Target, a peptidase MA-like domain-containing protein from Clostridium paraputrificum: MTTLSDQEKKVRRYNNEKQYIISKLSSYEIVEKKGNKVYHYDDNKENIKTMELVEEILSENSHKIEKIFNCSTPSEINIVIRYDISSDSVAEVNGANILVIKPFNESSYDKEYCTNVILHEYAHVITMEKLAQFGGLGFGDMPAWFAEGLGTWVAVNVGTEQIDEEGLYKVDLASEVYGTTKLQISNYYGSCYKVVDEIIKEVGLEGIEKCIEIWAKENSEDALKVVTGKTLEDYYYIFD

Starting design, a 78-residue minibinder: MSLYVVETTKDIRPFTRYKLLDLIQDYLESEGYSAENIFITKLAQDGDKYYIYFYLGNEDNLEEIEKFVNSLNTPSLV

The predicted pose of the binder on its target:
Amino acid sequence: MTTLSDQEKKVRRYNNEKQYIISKLSSYEIVEKKGNKVYHYDDNKENIKTMELVEEILSENSHKIEKIFNCSTPSEINIVIRYDISSDSVAEVNGANILVIKPFNESSYDKEYCTNVILHEYAHVITMEKLAQFGGLGFGDMPAWFAEGLGTWVAVNVGTEQIDEEGLYKVDLASEVYGTTKLQISNYYGSCYKVVDEIIKEVGLEGIEKCIEIWAKENSEDALKVVTGKTLEDYYYIFD
Amino acid sequence: MSLYVVETTKDIRPFTRYKLLDLIQDYLESEGYSAENIFITKLAQDGDKYYIYFYLGNEDNLEEIEKFVNSLNTPSLV
Repeated sequence: MTTLSDQEKKVRRYNNEKQYIISKLSSYEIVEKKGNKVYHYDDNKENIKTMELVEEILSENSHKIEKIFNCSTPSEINIVIRYDISSDSVAEVNGANILVIKPFNESSYDKEYCTNVILHEYAHVITMEKLAQFGGLGFGDMPAWFAEGLGTWVAVNVGTEQIDEEGLYKVDLASEVYGTTKLQISNYYGSCYKVVDEIIKEVGLEGIEKCIEIWAKENSEDALKVVTGKTLEDYYYIFD
Repeated sequence: MSLYVVETTKDIRPFTRYKLLDLIQDYLESEGYSAENIFITKLAQDGDKYYIYFYLGNEDNLEEIEKFVNSLNTPSLV
């Protein structure tokens, strides 16, 4: 067997993501289309209420996020509502623009919290669509800290999310290995937000778009260095 | 696919989920196993232990994946 090129490995990895994504679209009792959104869920009260809330949030806010990134919604978004998400996250976006959401518990329902979660995830949908327009294949084409920072930035600037910027402590943002406590998780997302916020202040949303373009086309090049003249570690003054 | 967790003392912090998956797929193919139906969802640390969360369609590969991960040439925290 010949050794796979970097591009061939990338395609193999992306095909595995597609197979995983397809497993998330396995048969559901309800498949319901609302515009470009296709909801997949089993027929129960919590799932129906979750679907209605997500649709309300997206209908009210999606255009704001599309304007921020100068990117129209993809032709189809699959939204899956299920309890057995593989992560501790309440929601996630994976390749092929599939949004997976745990049902929002009615007894702990907080529309403001849910809004911030869904806006964060919709930012992933739009920035991945932007990446795809530049020829990118998926989340592996850009750093996790950048993607999560943009999601949190949208939750702050379009939603109502609050970040305790003075409470941030140093962590290796280049690592995808998560700490497991609420404090560690909050610090990671807040730190990614703060770095992205500093980048936007320096180079604007046009600079963010350029980073996405570079990572989509040249995966191995440090888009941050090209666009800002800085490395990720040069932003660690946010922890001072 | 079913969810599996592999625990290791090998330092996986240098890897993204995607780069680690590349290495696992390369290993599986080199040993004559199918590299299909694997997707890493999360990498985590608790103390000096690391955890790789992944979906796996071919559960016969689980032992080989564990073997490979625990043979990684990265510094151990233990």

The site centres on a target helix, which presents basic K9, R12 and R13 followed by N16, E17, Q19 and Y20, and on the target loops around F139 and from S175 to T180. The binder's first helix faces the basic patch, while its second strand runs from target N16 to target Y178. All structures and changes in binding here are computed, and none has been checked by measurement. Mutations are always in the binder, and each mutant is compared with the reference, the best design so far.

With R13L in place, the binder is predicted to bind worse. Binder R13 lies in a loop against target V177, and leucine keeps that contact. Elsewhere, backbone hydrogen bonds from binder A35 to target N16 and binder N37 to target Q19 disappear, though the local contacts do not explain why. The starting design stays the reference.

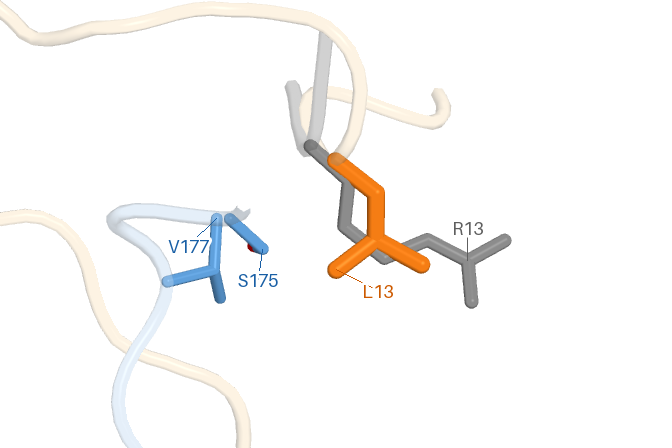
R13L beside target S175 and V177, with the old side chain gray, the new one orange and target residues blue. Here and below, any dashes link polar atoms that lie close in one sampled model; the text counts only contacts that most of the models share.

The F39L/L43E mutant is expected to bind less strongly and is dropped. Both positions are on the second strand. Binder F39 rests against target E17 and Y20, whereas leucine trades Y20 for I21. At binder position 43, glutamate still touches target V177, but loses the backbone hydrogen bond with Y178 and sits close to acidic E176. Repulsion and lost aromatic packing are both plausible costs, and this pair cannot separate them.

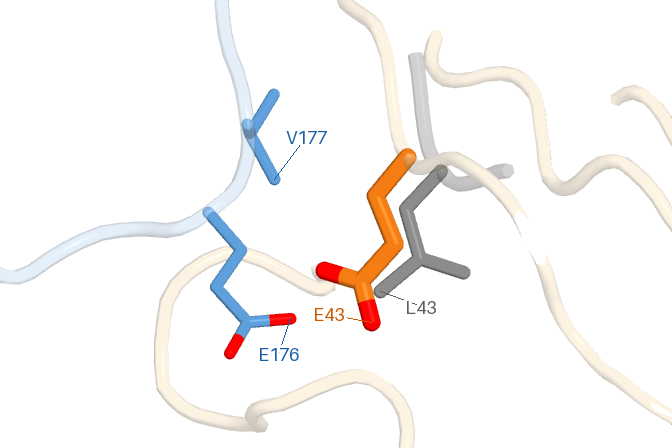
L43E with target E176 and V177.

Looking at Q25N, the predicted call is no real change in binding. In the first helix, binder Q25 both lies against target R12 and hydrogen bonds to it. The shorter asparagine keeps only the packing, and binder A35 and N37 lose their backbone hydrogen bonds to the target helix. The bond from position 25 therefore seems dispensable. The reference stands.

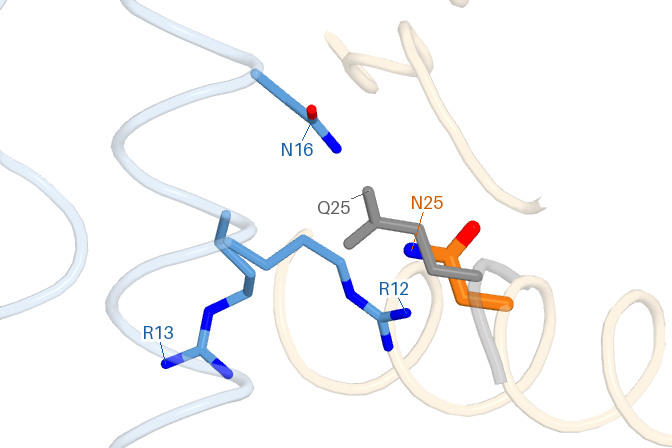
Q25N with target R12, R13 and N16.

In a word, the prediction for Q45R is neutral. This second-strand position pairs with target Y178 backbone to backbone, which arginine does as readily as glutamine. Binder R13 gains a backbone hydrogen bond to target S175, while binder N37 loses one to target Q19. The mutation is not kept.

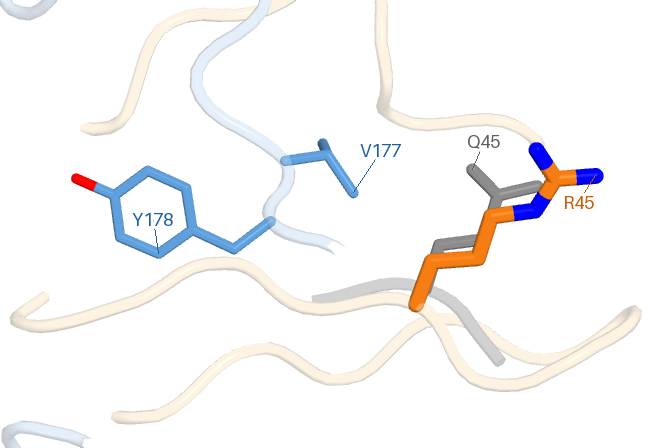
Q45R with target V177 and Y178.

With Y18S in place, modelled binding improves. Near the start of the first helix, binder Y18 contacts target R13, F139 and G140. Serine touches only R13, and binder D22 now also nestles against that arginine. One reading is that removing a bulky ring lets the helix settle more comfortably on the basic patch. This mutant becomes the reference.

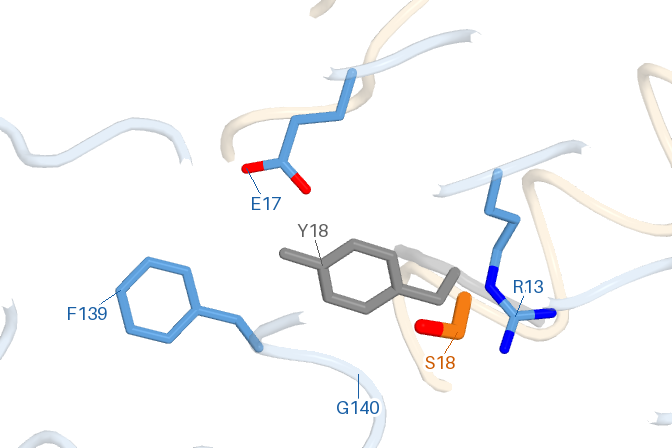
Y18S with target R13, E17, F139 and G140.

The S18R/E29D mutant is predicted to bind less strongly. Binder R18 leaves target R13 for a hydrogen bond to the F139 backbone and a salt bridge with D141. Farther along the helix, the shortened acid at binder position 29 switches its salt bridge from target R12 to R13. The whole binder shifts, and its L21 and D22 lose their packing with target R13 and K9, respectively. The new bonds may come at the price of a poorer overall fit, but neither mutation can be blamed alone. Neither is kept.

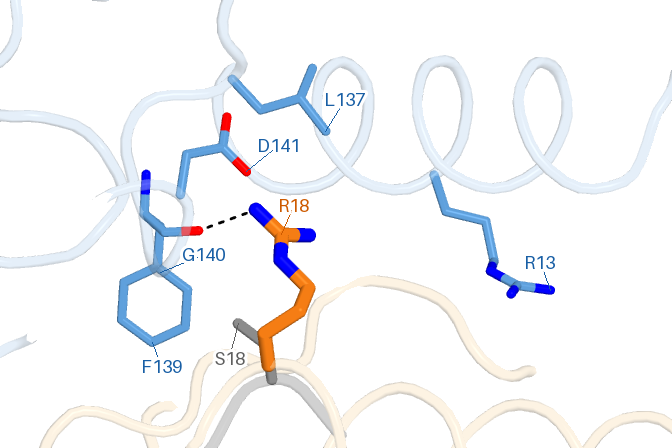
S18R with target R13, F139, G140 and D141.

Looking at Q25L, the computed call is stronger binding. Leucine gives up the hydrogen bond to target R12 but stays against its side chain. Binder E29 adds packing with the same arginine, as does binder N37 with target Q19. Since asparagine also loses the bond and brings no gain, the benefit likely comes from laying a nonpolar surface along the arginine's hydrocarbon stem. Q25L joins Y18S in the reference.

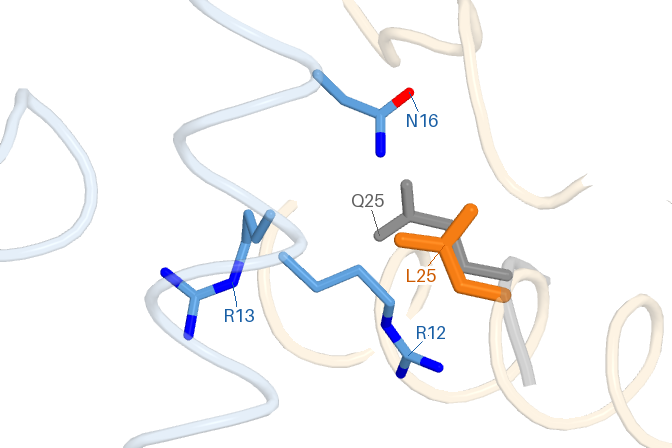
Q25L with target R12, R13 and N16.

Summed up in a word, D26T is computed to be neutral. Binder D26, in the first helix, forms salt bridges with target K9 and R12, and threonine replaces them with a hydrogen bond to R12. A polar contact appears sufficient here, perhaps because water competes with the salt bridges. The reference keeps D26.

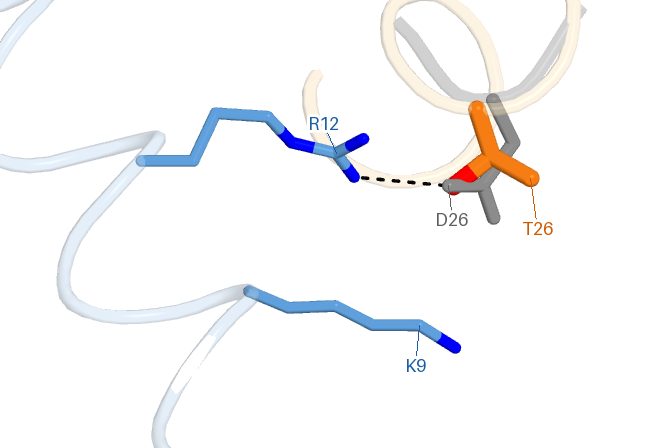
D26T with target K9 and R12.

With M1I/F39M in place, the binder is expected to bind worse. Its terminal M1 touches target Q19, Y20 and S23, while isoleucine reaches only Y20. Methionine at binder position 39 retains target E17 and Y20 and adds N94. Hydrogen bonds from binder N37 to target Q19 and binder Y55 to target K24 are lost. The cost could lie in the reduced terminal contact or in replacing a rigid ring with a flexible chain. Both mutations are dropped.

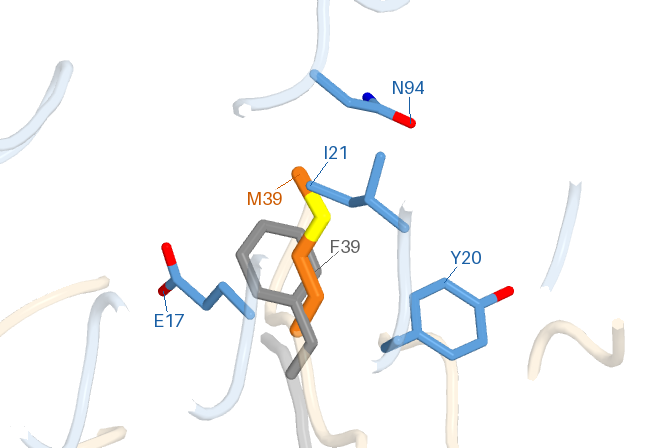
F39M with target E17, Y20, I21 and N94.

The L43A mutant is predicted to bind about as strongly as the reference. Alanine no longer reaches target E176, but holds on to V177 and the backbone hydrogen bond with Y178. This suggests that strand pairing matters more than side-chain bulk here, consistent with the loss of that pairing in F39L/L43E. Leucine stays.

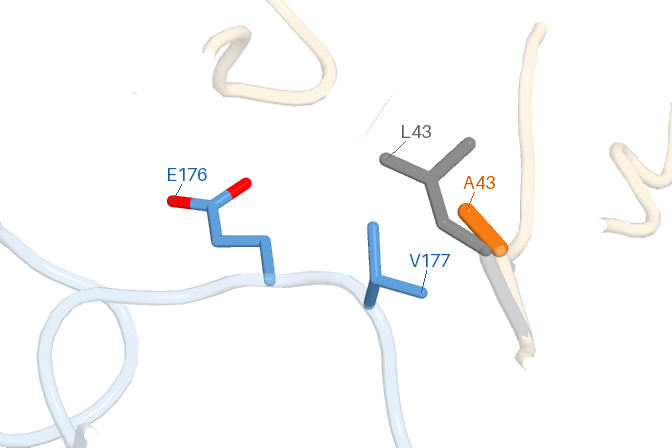
L43A with target E176 and V177.

Looking at F15L/A44V, the predicted call is improved binding. Binder position 15, in a loop, makes no lasting target contact with either side chain. Position 44, on the second strand, only grazes target V177, Y178 and T180 before and after. Elsewhere, binder S18 and L21 gain contact with target F139, and binder T41 with target Y20, while binder L21 leaves target R13 and binder Y55 loses its hydrogen bond to target K24. The effect looks indirect and cannot be assigned to either mutation. Both enter the reference.

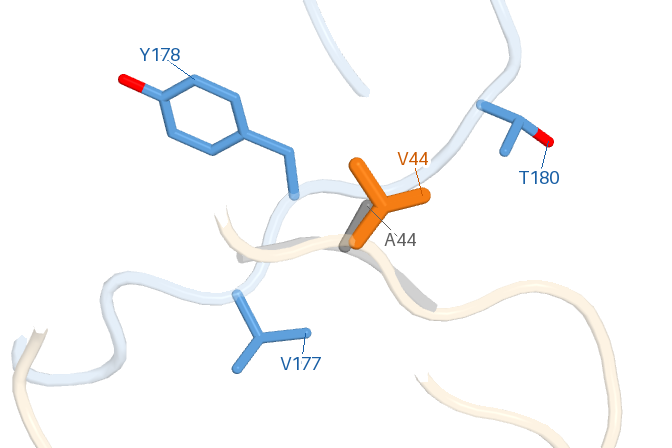
A44V with target V177, Y178 and T180.

The one-word prediction for R17S is worse. At the start of the first helix, binder R17 leans on target F139 and makes both a salt bridge and a backbone hydrogen bond with E176. Serine still hydrogen bonds to target E176 but has neither the charge nor the reach. Binder positions 17, 18, 21 and 39 all lose contact with target F139, so the arginine plausibly helps engage both target loops at once. It is retained.

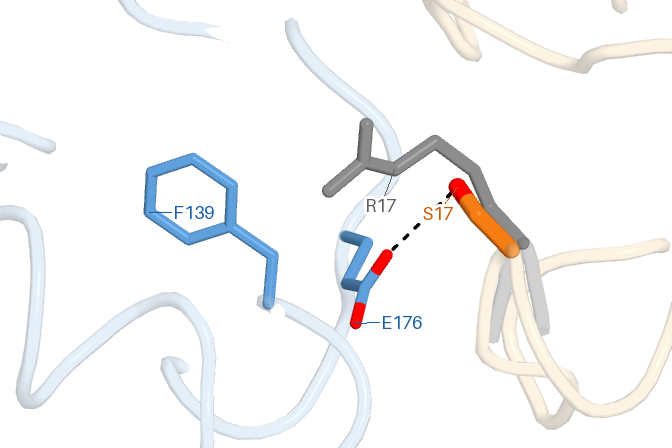
R17S with target F139 and E176.

With D46V in place, modelled binding is about the same. Binder D46, on the second strand, sits against target T180. Valine merely brushes it, and binder K42 loses contact with target Y178. These contacts seem to contribute little, and the reference is unchanged.

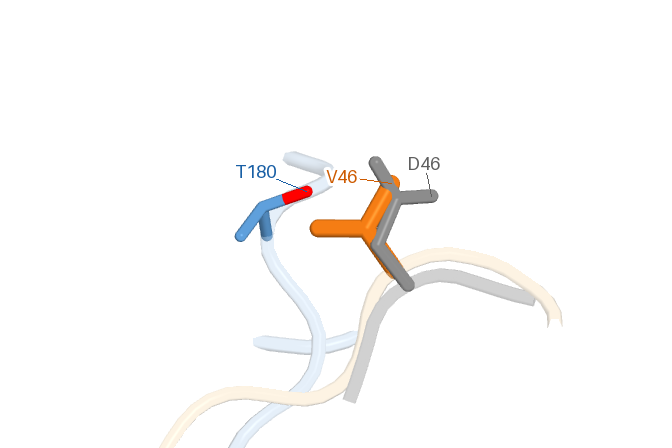
D46V with target T180.

The T16K/D26Q mutant is expected to bind far less strongly and is discarded. Lysine at binder loop position 16 touches target E176, as threonine does. Glutamine at position 26 loses the salt bridges to target K9 and R12 and hardly reaches R12. Binder R17 and S18 also come away from target F139. Given that D26T is tolerated, lost charge alone is an unlikely explanation. Losing all polar bonding at 26, a disturbance from the lysine, or both could be responsible.

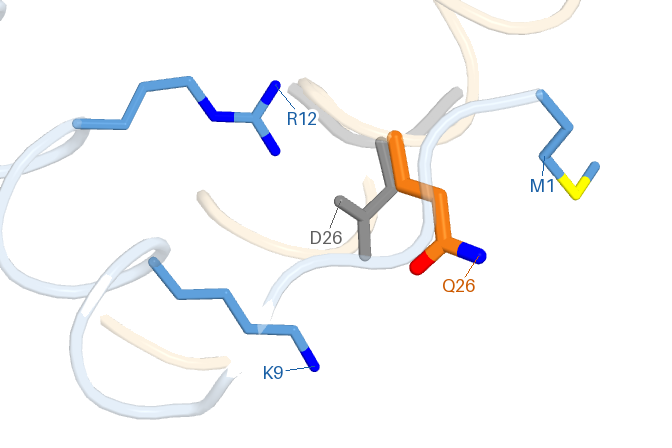
D26Q with target M1, K9 and R12.

Looking at F39W, the computed call is essentially unchanged binding. The larger ring keeps target E17, Y20 and F139 and adds R13 and N16. However, binder S18 and L21 lose target F139, and binder K42 loses target Y178, so gains and losses may cancel. Phenylalanine stays.

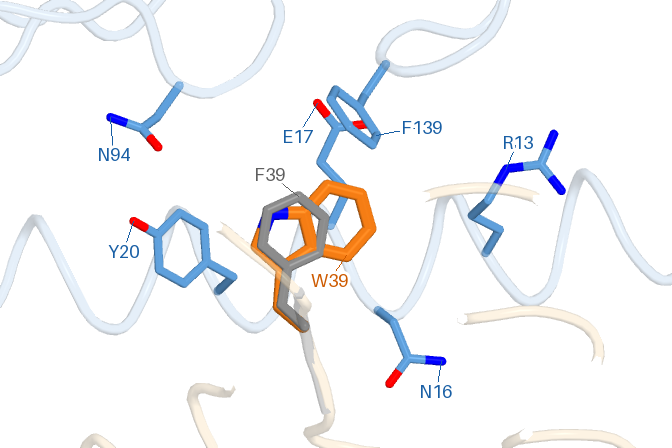
F39W with target R13, N16, E17, Y20 and F139.

In a word, D22N is predicted to be worse. From the first helix, binder D22 packs against target R13, forms a salt bridge with it and makes a backbone hydrogen bond with R12. Asparagine is nearly the same size but only skims target K9, R12 and R13, which points to the negative charge as what holds this contact together. The reference keeps D22.

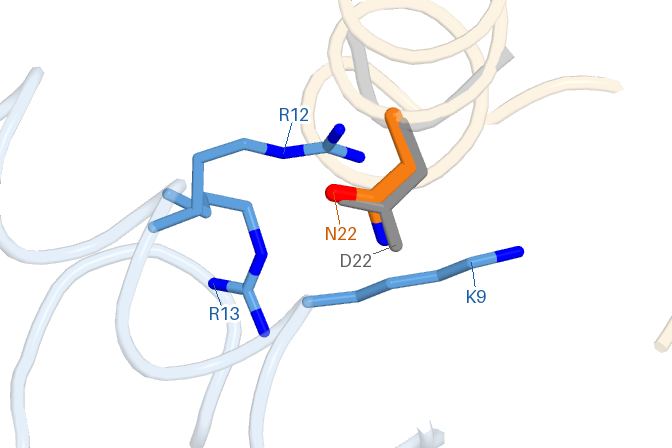
D22N with target K9, R12 and R13.

With T16S in place, the binder is expected to bind about equally well. Serine preserves the loop's contact with target E176, so the threonine methyl group appears unnecessary. The mutation is not carried forward.

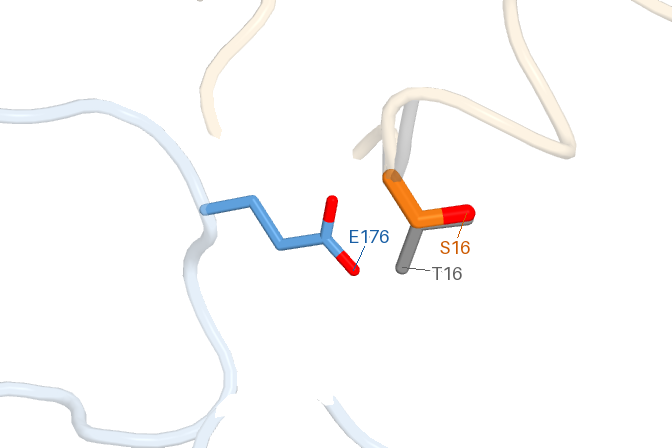
T16S with target E176.

The I38L mutant is predicted to bind about as strongly as the reference. This second-strand residue hydrogen bonds to target N16 through its backbone, which either isomer can do. Binder Y55 regains its hydrogen bond to target K24 without evident benefit, and isoleucine stays.

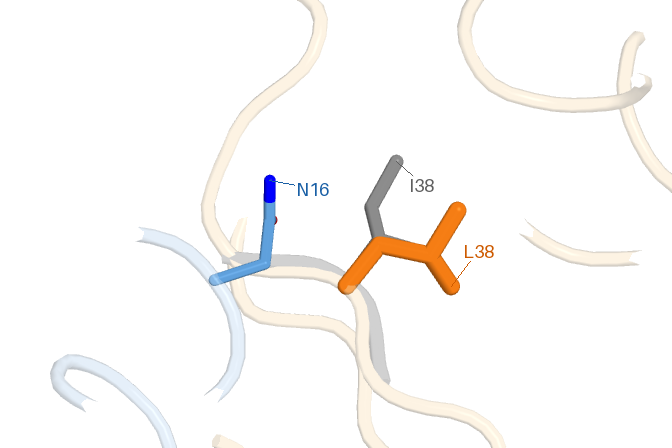
I38L with target N16.

The best design overall carries F15L/Y18S/Q25L/A44V and is predicted to bind far better than the start, with a confidently modelled interface: MSLYVVETTKDIRPLTRSKLLDLILDYLESEGYSAENIFITKLVQDGDKYYIYFYLGNEDNLEEIEKFVNSLNTPSLV

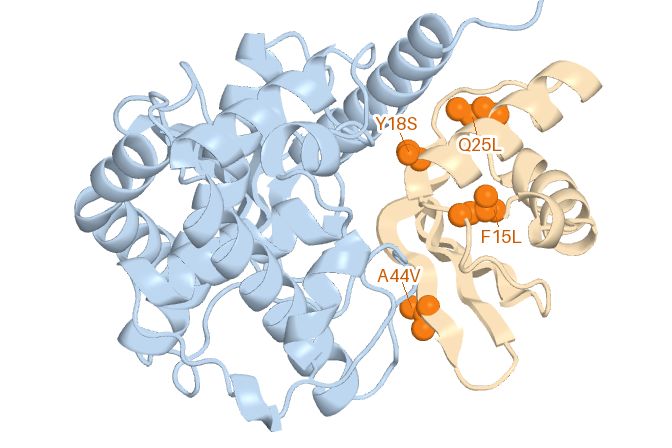
The final complex, with the target pale blue, the binder pale orange and the side chains of F15L/Y18S/Q25L/A44V as orange spheres.

Against this target, the predictions favor a binder helix with two charged anchors: an arginine at 17 that reaches target E176 and F139, and an acid at 22 paired with target R13. They prefer a small residue at binder position 18 and a nonpolar one at 25, lying along target R12. Binder D26 and E29 also pair with the basic patch, although a hydrogen-bonding threonine serves at 26. Binder L15 and V44 are favored as a pair, despite little direct contact.

Along the binder's second strand, the favored designs keep backbone hydrogen bonds from position 38 to target N16 and from 43 and 45 to target Y178, with some freedom in the side chains. They also keep an aromatic ring at 39 against target E17 and Y20. The predictions argue against neutralizing binder position 17 or 22, restoring tyrosine at 18, or replacing binder R13 with leucine. More tentatively, because the evidence comes from double mutants, they disfavor an acid at 43 beside target E176, a nonaromatic residue at 39, and the combinations S18R/E29D and especially T16K/D26Q.